# A minibinder for an Amycolatopsis SRPBCC family protein

The target was an SRPBCC family protein from Amycolatopsis.

Target sequence: MTEAQPGVLLDEHVGLVHAPFDRVSDAVLTIRTGTLAGTDVPLILSGQVGQTVVITGGPARFTATVSGAPLTLEMDPAAGWVQAKGQWWWCGRLEVREDPAGTRLVRRTYNLAGGLSGRLVPFTVGRGHDKRAVDGLHENLAVLGERLSCRTEFLH

Starting binder: SLASLIAFFLHLLIISLAQIYLEEEERREEERGDKSEEGKERKRERKEMENMVDLIAWQLPPQ

Backbone model:
């Protein structure tokens, strides 16, 4: 990890997609604008199944409105990541990396809040961050496995 | 101000209690293993509520 982090790392989980890096990277780092639902929603937001997302902007920074709440989407294709940020503490990032068996998919949760209120996050509103990240990565792997017709694995 | 601090902690408490309630409900679903259509609908409703609570928790506007 050689780049600056957007905040304090709370969790990291890794999956393996048995498909070429270019195919996986394209699937993860392509964000369409418009009114999107279901599997058309960007993978970093896939825990929002059943909700409509309105995405505007681009090509590197977007606003995603979910049930009226604006989230900021950002991506850096050269560095291989996409992330979503709320208005307070939450940032979720998905990163693609090359792997001898295909492509590694790394999902991270960061705390962007500073000060004393930020220190309360892991004990209050952010208590469930690890389970949400694990569930999200499983969903990401399921979607990619079907979309790319390939085997996927949750590693850790 | 004191009123602002009380509102902030009350907000955190309410959201955290909602999250705890949904976590416990999920545990009970796993223990019961209810695969009826009614059970599947209840699970879907819980997941939708969970997603809504998460959005509120991430979007706390005063802070």
């Amino acid at each position: 990890m050689t780049e600056a982090q957007p905040g304090v790392l709370l969790d990291e989980h890794v999956g393996l997609v048995h498909a070429p890096f270019d195919r996986v990277s394209d699937a993860v780092l392509t964000i369409r604008t418009g009114t999107l639902a279901g599997t058309d929603v960007p993978l970093i937001l896939s825990g929002q199944v059943g909700q409509t997302v309105v995405i505007t902007g681009g090509p590197a920074r977007f606003t995603a409105t979910v049930s009226g709440a604006p989230l900021t989407l950002e991506m850096d294709p050269a560095a291989g990541w996409v992330q979503a940020k709320g208005q307070w503490w939450w940032c979720g990032r998905l990163e693609v990396r090359e792997d001898p068996a295909g492509t590694r998919l790394v999902r991270r949760t960061y705390n962007l809040a500073g000060g004393l209120s930020g220190r309360l996050v892991p004990f209050t509103v952010g208590r469930g961050h690890d389970k949400r990240a694990v569930d999200g990565l499983h969903e990401n792997l399921a979607v990619l496995g079907e979309r790319l017709s390939c085997r996927t694995e949750f590693l850790h | 101000s004191l009123a602002s601090l009380i509102a902030f902690f009350l907000h955190l408490l309410i959201i955290s209690l909602a999250q705890i309630y949904l976590e416990e409900e999920e545990r009970r679903e796993e223990e019961r293993g209810d695969k009826s259509e009614e059970g599947k609908e209840r699970k879907r409703e819980r997941k939708e509520m969970e997603n809504m609570v998460d959005l509120i928790a991430w979007q706390l506007p005063p802070q």

All structures and binding effects described here came from computation, and none was measured.

## The binder's two helices

Step 1 made the edit W58K, in summary a neutral change for predicted binding. In helix 2 of the binder, W58 had rested against target W89 and W90, and the lysine kept only W90. Its long carbon chain may have partly stood in for the ring, while binder F8 and S16 gained contacts with target W88 and T124, respectively. The starting design remained the parent.

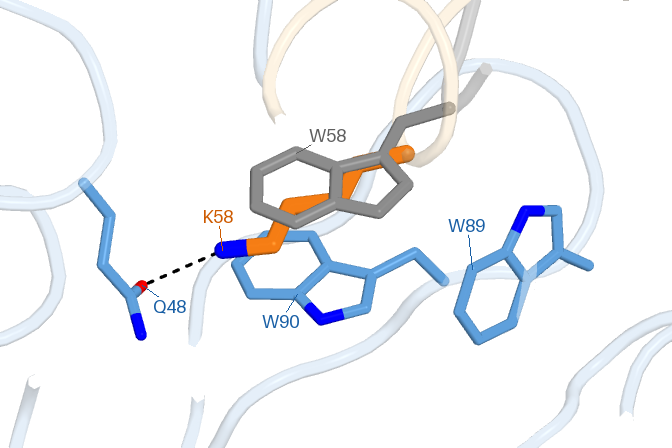
W58K beside target Q48, W89 and W90, with the old side chain gray, the new one orange and target residues blue, as in every close-up. The close-ups each come from a single predicted structure, whose polar contacts are dashed; the text goes by what most predictions agree on, which may be fewer bonds.

Under Q19M in step 2, predicted binding was essentially unaffected. In helix 1, Q19 had touched target V125 and hydrogen-bonded to its backbone. Methionine gave up that bond but lay against both V125 and R127, so added packing may have offset the lost polar contact. The edit was not kept.

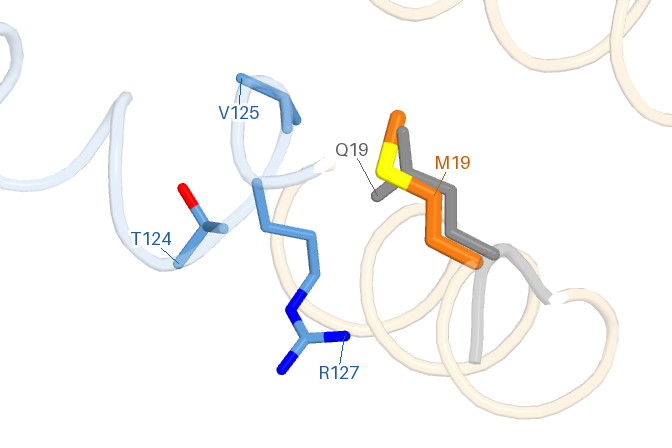
Q19M near target T124, V125 and R127.

With F8W, E23V and Q59M in place in step 3, the binder was expected to bind worse. In the parent, F8 of helix 1 met target S117, E23 formed a salt bridge with target R127, and loop residue Q59 touched target L71 and G86. Valine could not supply that salt bridge, but the variant had no reliable placement on the target and no edit could be singled out. All were dropped.

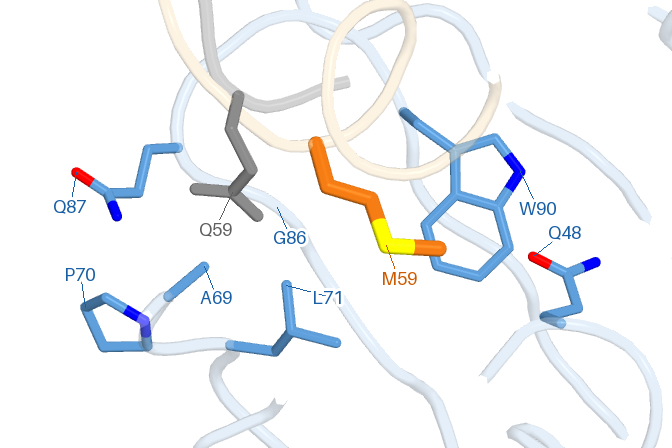
Q59M among target Q48, A69, P70, L71, G86, Q87 and W90.

## Helix 2 and the adjoining loop

Step 4 set L55E against the parent, and the predicted advantage went to the parent. L55, in helix 2, had only grazed target V66 and S67, yet the variant could not be positioned with confidence. A charged group near the nonpolar valine may have been costly, though such light contacts explained little.

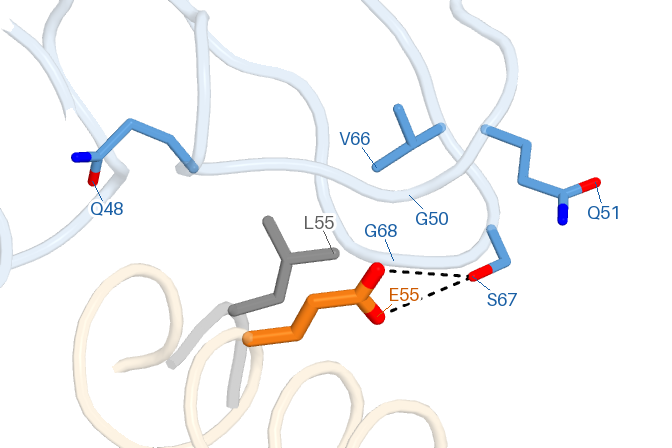
L55E near target Q48, Q51, V66 and S67.

Step 5 combined Q19S, A57Q and L60F, a large setback for predicted binding. Q19 had engaged target V125, while A57 in helix 2 touched V125 and hydrogen-bonded through its backbone to target W89. Loop residue L60 had brushed target W88. Serine may have been too short or glutamine too bulky, but no dependable complex emerged to separate the effects. The parent stood.

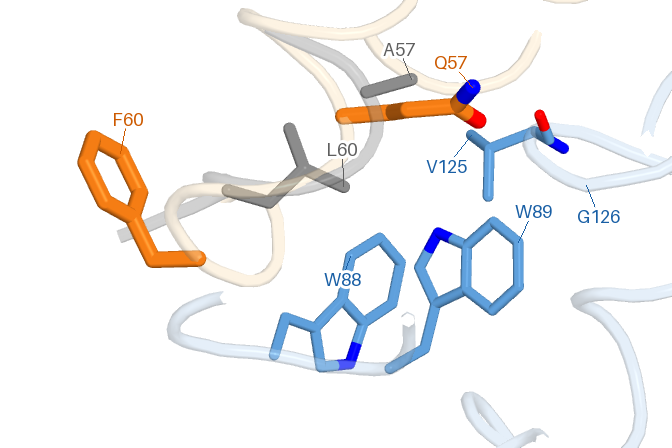
A57Q and L60F near target W88, W89, V125 and G126.

Under L60K in step 6, interaction with the target was predicted to be favoured. The leucine had only skimmed target W88, and the lysine was similarly loose against Q87 and W88. Elsewhere, binder F8 gained a contact with target W88, N51 with target Q48, and W58 with target L71. A polar side chain may have suited this peripheral loop position and let the binder settle, although the lysine's own contacts did not explain the gain. This variant became the parent.

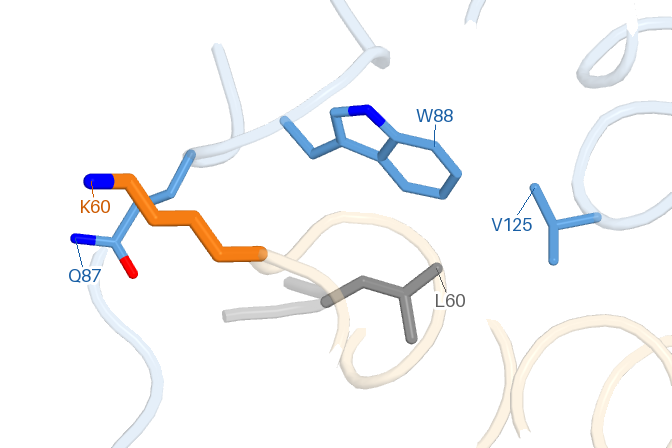
L60K beside target Q87, W88 and V125.

## The target's hydrophobic patch and its surroundings

Step 7 introduced F9S, I20Q and E50W, and the resulting binder was expected to bind worse. In helix 1, F9 had lain against target L120, whereas serine found no lasting partner. Position 20 stayed at the fringe of target R127, and position 50 in helix 2 still touched target R132. Binder Q19 gained a hydrogen bond to R127, but A57 lost target V125. Removing the phenylalanine's hydrophobic contact was one plausible cause, untested on its own. The edits were discarded.

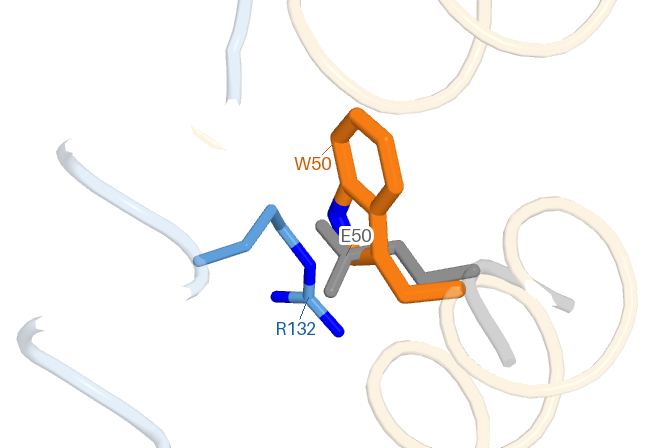
E50W beside target R132.

Step 8 compared L12G, E50Y and P61V with the parent, which held a large predicted advantage. L12 in helix 1 had nestled among target W88, L120, T124 and V125. E50 had touched target R132, and loop residue P61 had leaned on target W88. The variant's binding mode was left uncertain. Glycine removes a side chain and tends to destabilize helices, making L12G a reasonable suspect, though the other edits could have contributed.

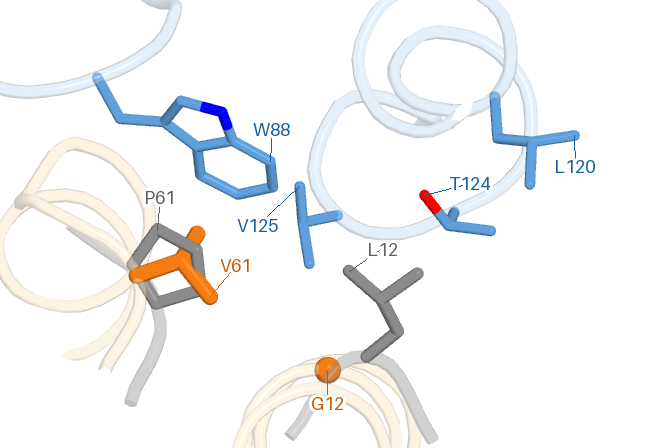
L12G and P61V near target W88, L120, T124 and V125.

Step 9 tried W58K again, now alongside K60, and the predicted change was neutral. W58 had contacted target L71, W89 and W90, with backbone hydrogen bonds to Q87 and W88. Lysine retained the W90 contact and the bond to Q87. New contacts elsewhere may have compensated, including a hydrogen bond from binder N51 to target R132 and packing of binder S16 against target T124. The parent kept its tryptophan.

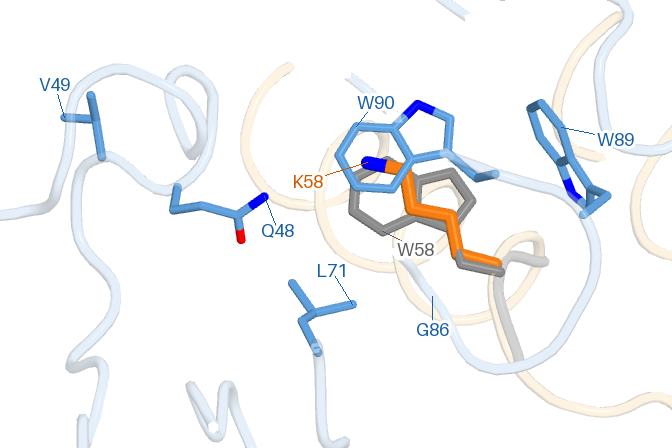
W58K among target Q48, V49, L71, G86, W89 and W90.

Under F8V in step 10, predicted binding was strongly disfavoured. F8 had rested against target W88 and S117, while valine made only glancing contact with S117. Binder W58 also lost its backbone hydrogen bond to target Q87. The short, branched side chain probably could not span the gap that the ring had filled, and valine is also a weaker helix former. F8 was retained.

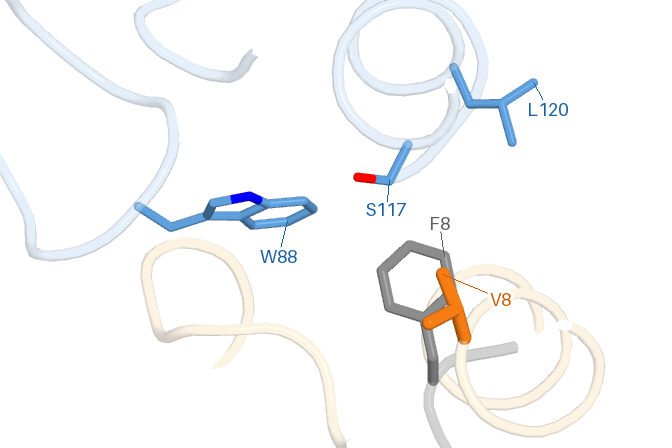
F8V near target W88, S117 and L120.

With A57L in place in step 11, the binder was expected to bind far worse. A57 had sat against target V125 with its backbone hydrogen-bonded to target W89, and the leucine variant had no trustworthy docked arrangement. Such a close approach probably left little room beyond a methyl group. That reading also fitted the step 5 variant containing A57Q. Alanine stayed.

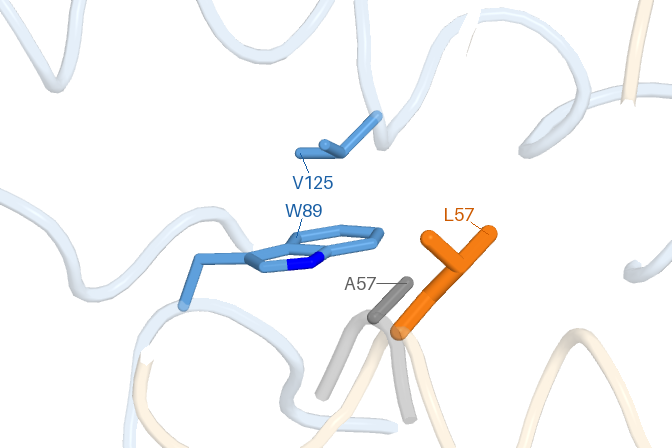
A57L beside target W89 and V125.

Step 12 set F8L, E23Q and M52S against the parent, and the prediction favoured the parent. Like valine, leucine at position 8 lost target W88 and scarcely reached S117. Q23 replaced the salt bridge to target R127 with faint contacts to R127 and G128. In helix 2, S52 lost the methionine's light touch on target S67. Both reduced packing and the missing charge pair could have mattered, and the edits were dropped.

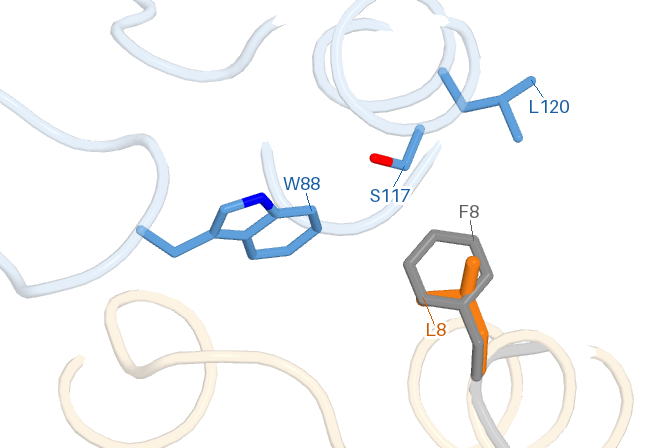
F8L near target W88, S117 and L120.

## Helix 1 beside target R127

Step 13 made I20L, a neutral change in predicted binding. Isoleucine had only brushed target R127, and leucine sat more firmly against it, while binder A57 lost its contact with target V125. Swapping one aliphatic isomer for another apparently made little net difference, and the parent was unchanged.

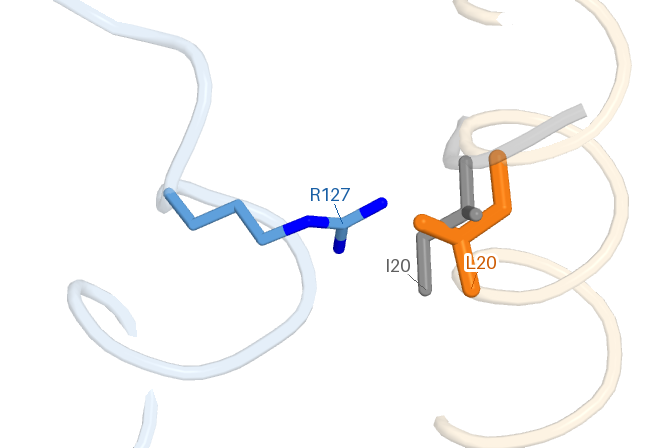
I20L beside target R127.

Under I20W in step 14, predicted binding again stayed about the same. Despite its size, tryptophan made no more than the isoleucine's marginal contact with target R127. Binder Q19 and the backbone of S16 gained hydrogen bonds to that arginine without a clear benefit. Position 20 seemed to lie at a tolerant edge of the interface, and the edit was not adopted.

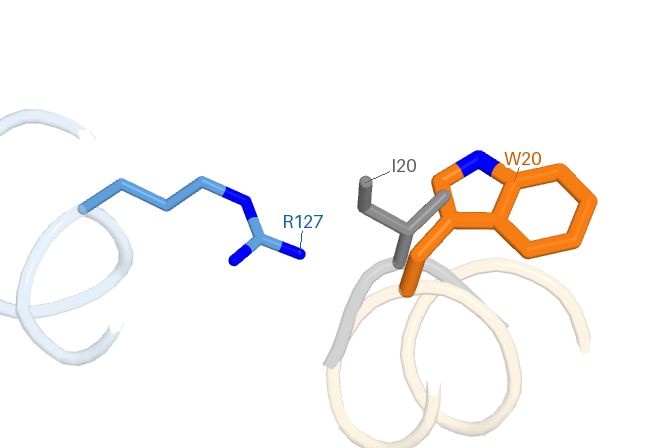
I20W beside target R127.

## Helix 2 and the loop opposite target V66 and Q87

With D54Q, Q59V and P61W together in step 15, the binder was expected to bind far worse. In helix 2, the salt bridge from D54 to target R132 gave way to neutral hydrogen bonds with target Q48 and R132. Q59 had touched target A69 and Q87 and hydrogen-bonded to the P70 backbone. Valine instead met target L71 and G86, with a backbone bond to Q87. W61 kept the proline's contact with target W88 and added packing and a backbone bond to Q87.

Binder W58 also shifted, losing target L71 and its bond to Q87 while gaining V125 and H129. The new contacts may not have made up for the lost charge pair or the proline's rigidity, but the edits were not tested separately. None was kept.

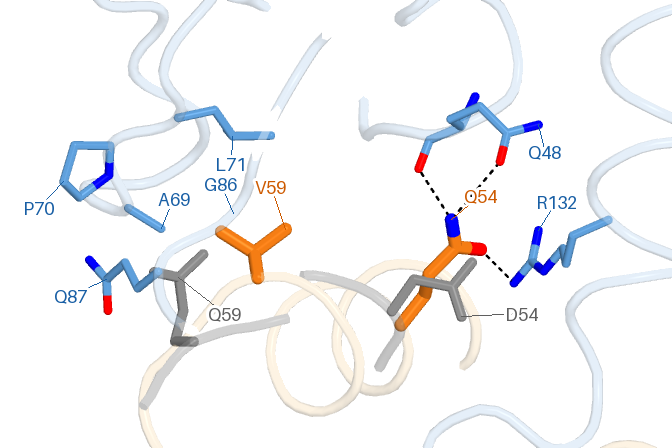
Q59V and D54Q among target Q48, A69, P70, L71, G86, Q87 and R132.

Step 16 compared L55Q with the parent, and the predicted advantage lay heavily with the parent. L55 had by now settled against target V66, whereas glutamine only skirted V66, S67 and A69. Binder L12 lost target W88, and W58 moved away from target L71 and Q87 toward V125 and R132. Since both glutamate and neutral glutamine fared worse here, the cost probably came from losing a hydrophobic side chain, beyond any effect of charge.

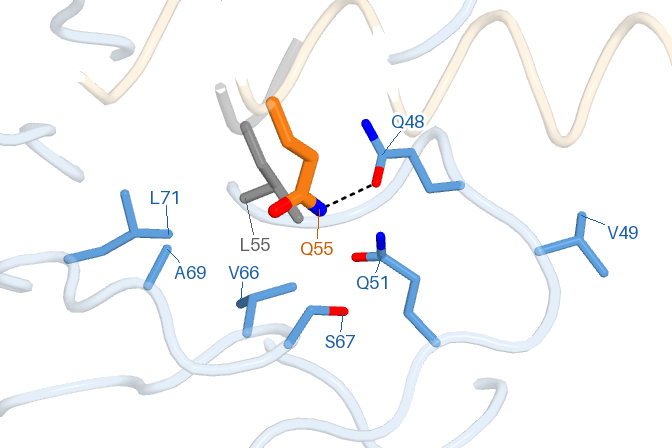
L55Q near target Q48, V49, V66, S67, A69 and L71.

## The target's charged patch

Step 17 combined Q19Y, E26D and E45R, an improvement in predicted binding. Y19 gave up the glutamine's hydrogen bond to the target V125 backbone, but lay against V125, R127 and R132 and hydrogen-bonded to R132. Further along helix 1, the shorter D26 kept the salt bridge to target K131 without the glutamate's close approach to negatively charged target D135. Position 45 in helix 2 had no persistent target contact before or after.

An aromatic ring with a hydroxyl suits arginine neighbours, and reduced repulsion may also have helped, but no edit could be credited alone. All three were carried forward.

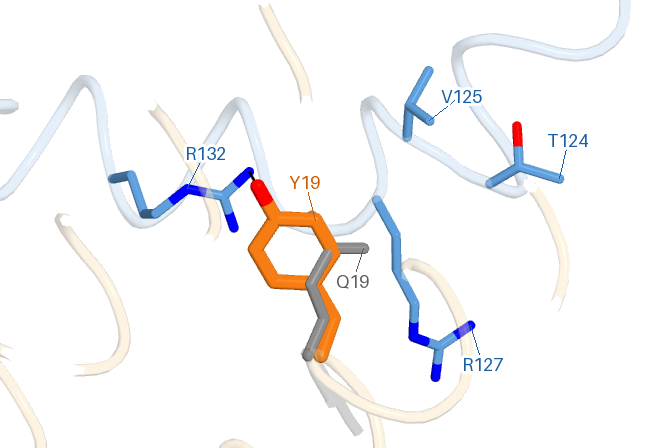
Q19Y beside target T124, V125, R127 and R132.

## The complete interface

The best design overall came from step 17 and carried Q19Y, E26D, E45R and L60K. It was predicted to bind far better than the starting design, with a confidently modelled interface.

Final binder: SLASLIAFFLHLLIISLAYIYLEEEDRREEERGDKSEEGKERKRRRKEMENMVDLIAWQKPPQ

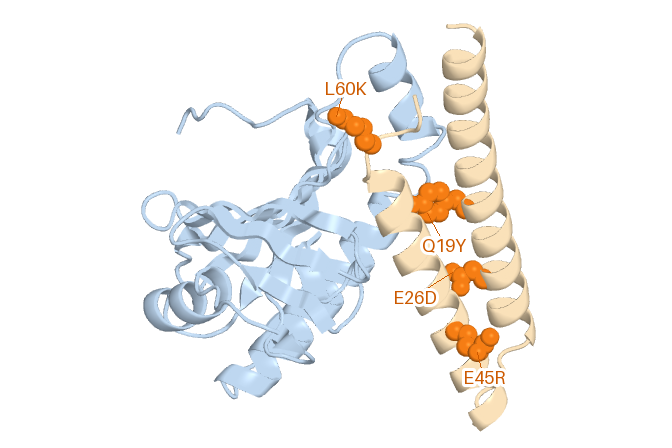
The whole final complex, with the target pale blue, the binder pale orange and side chains that differ from the start shown as orange spheres.

The predictions favoured hydrophobic cover from helix 1 over target W88, L120, T124 and V125, supplied by binder F8, F9, L12 and I15. In helix 2, they favoured a hydrophobic L55 against target V66 and A69, and a small A57 beside target V125 and W89. Single edits gave the clearest warnings, against shrinking F8, making L55 polar or enlarging A57.

At the charged patch, the favoured design paired binder E23, D26 and D54 with target R127, K131 and R132, respectively, and placed Y19 against both arginines. Keeping those acids, while holding them clear of target D135, was supported only by combined edits, as was keeping F9, L12 and P61. In the loop, the predictions preferred lysine to leucine at position 60. Position 20 tolerated larger or differently branched hydrophobic residues, and position 58 accepted lysine despite the tryptophan's extensive contacts, so both offered room for variation.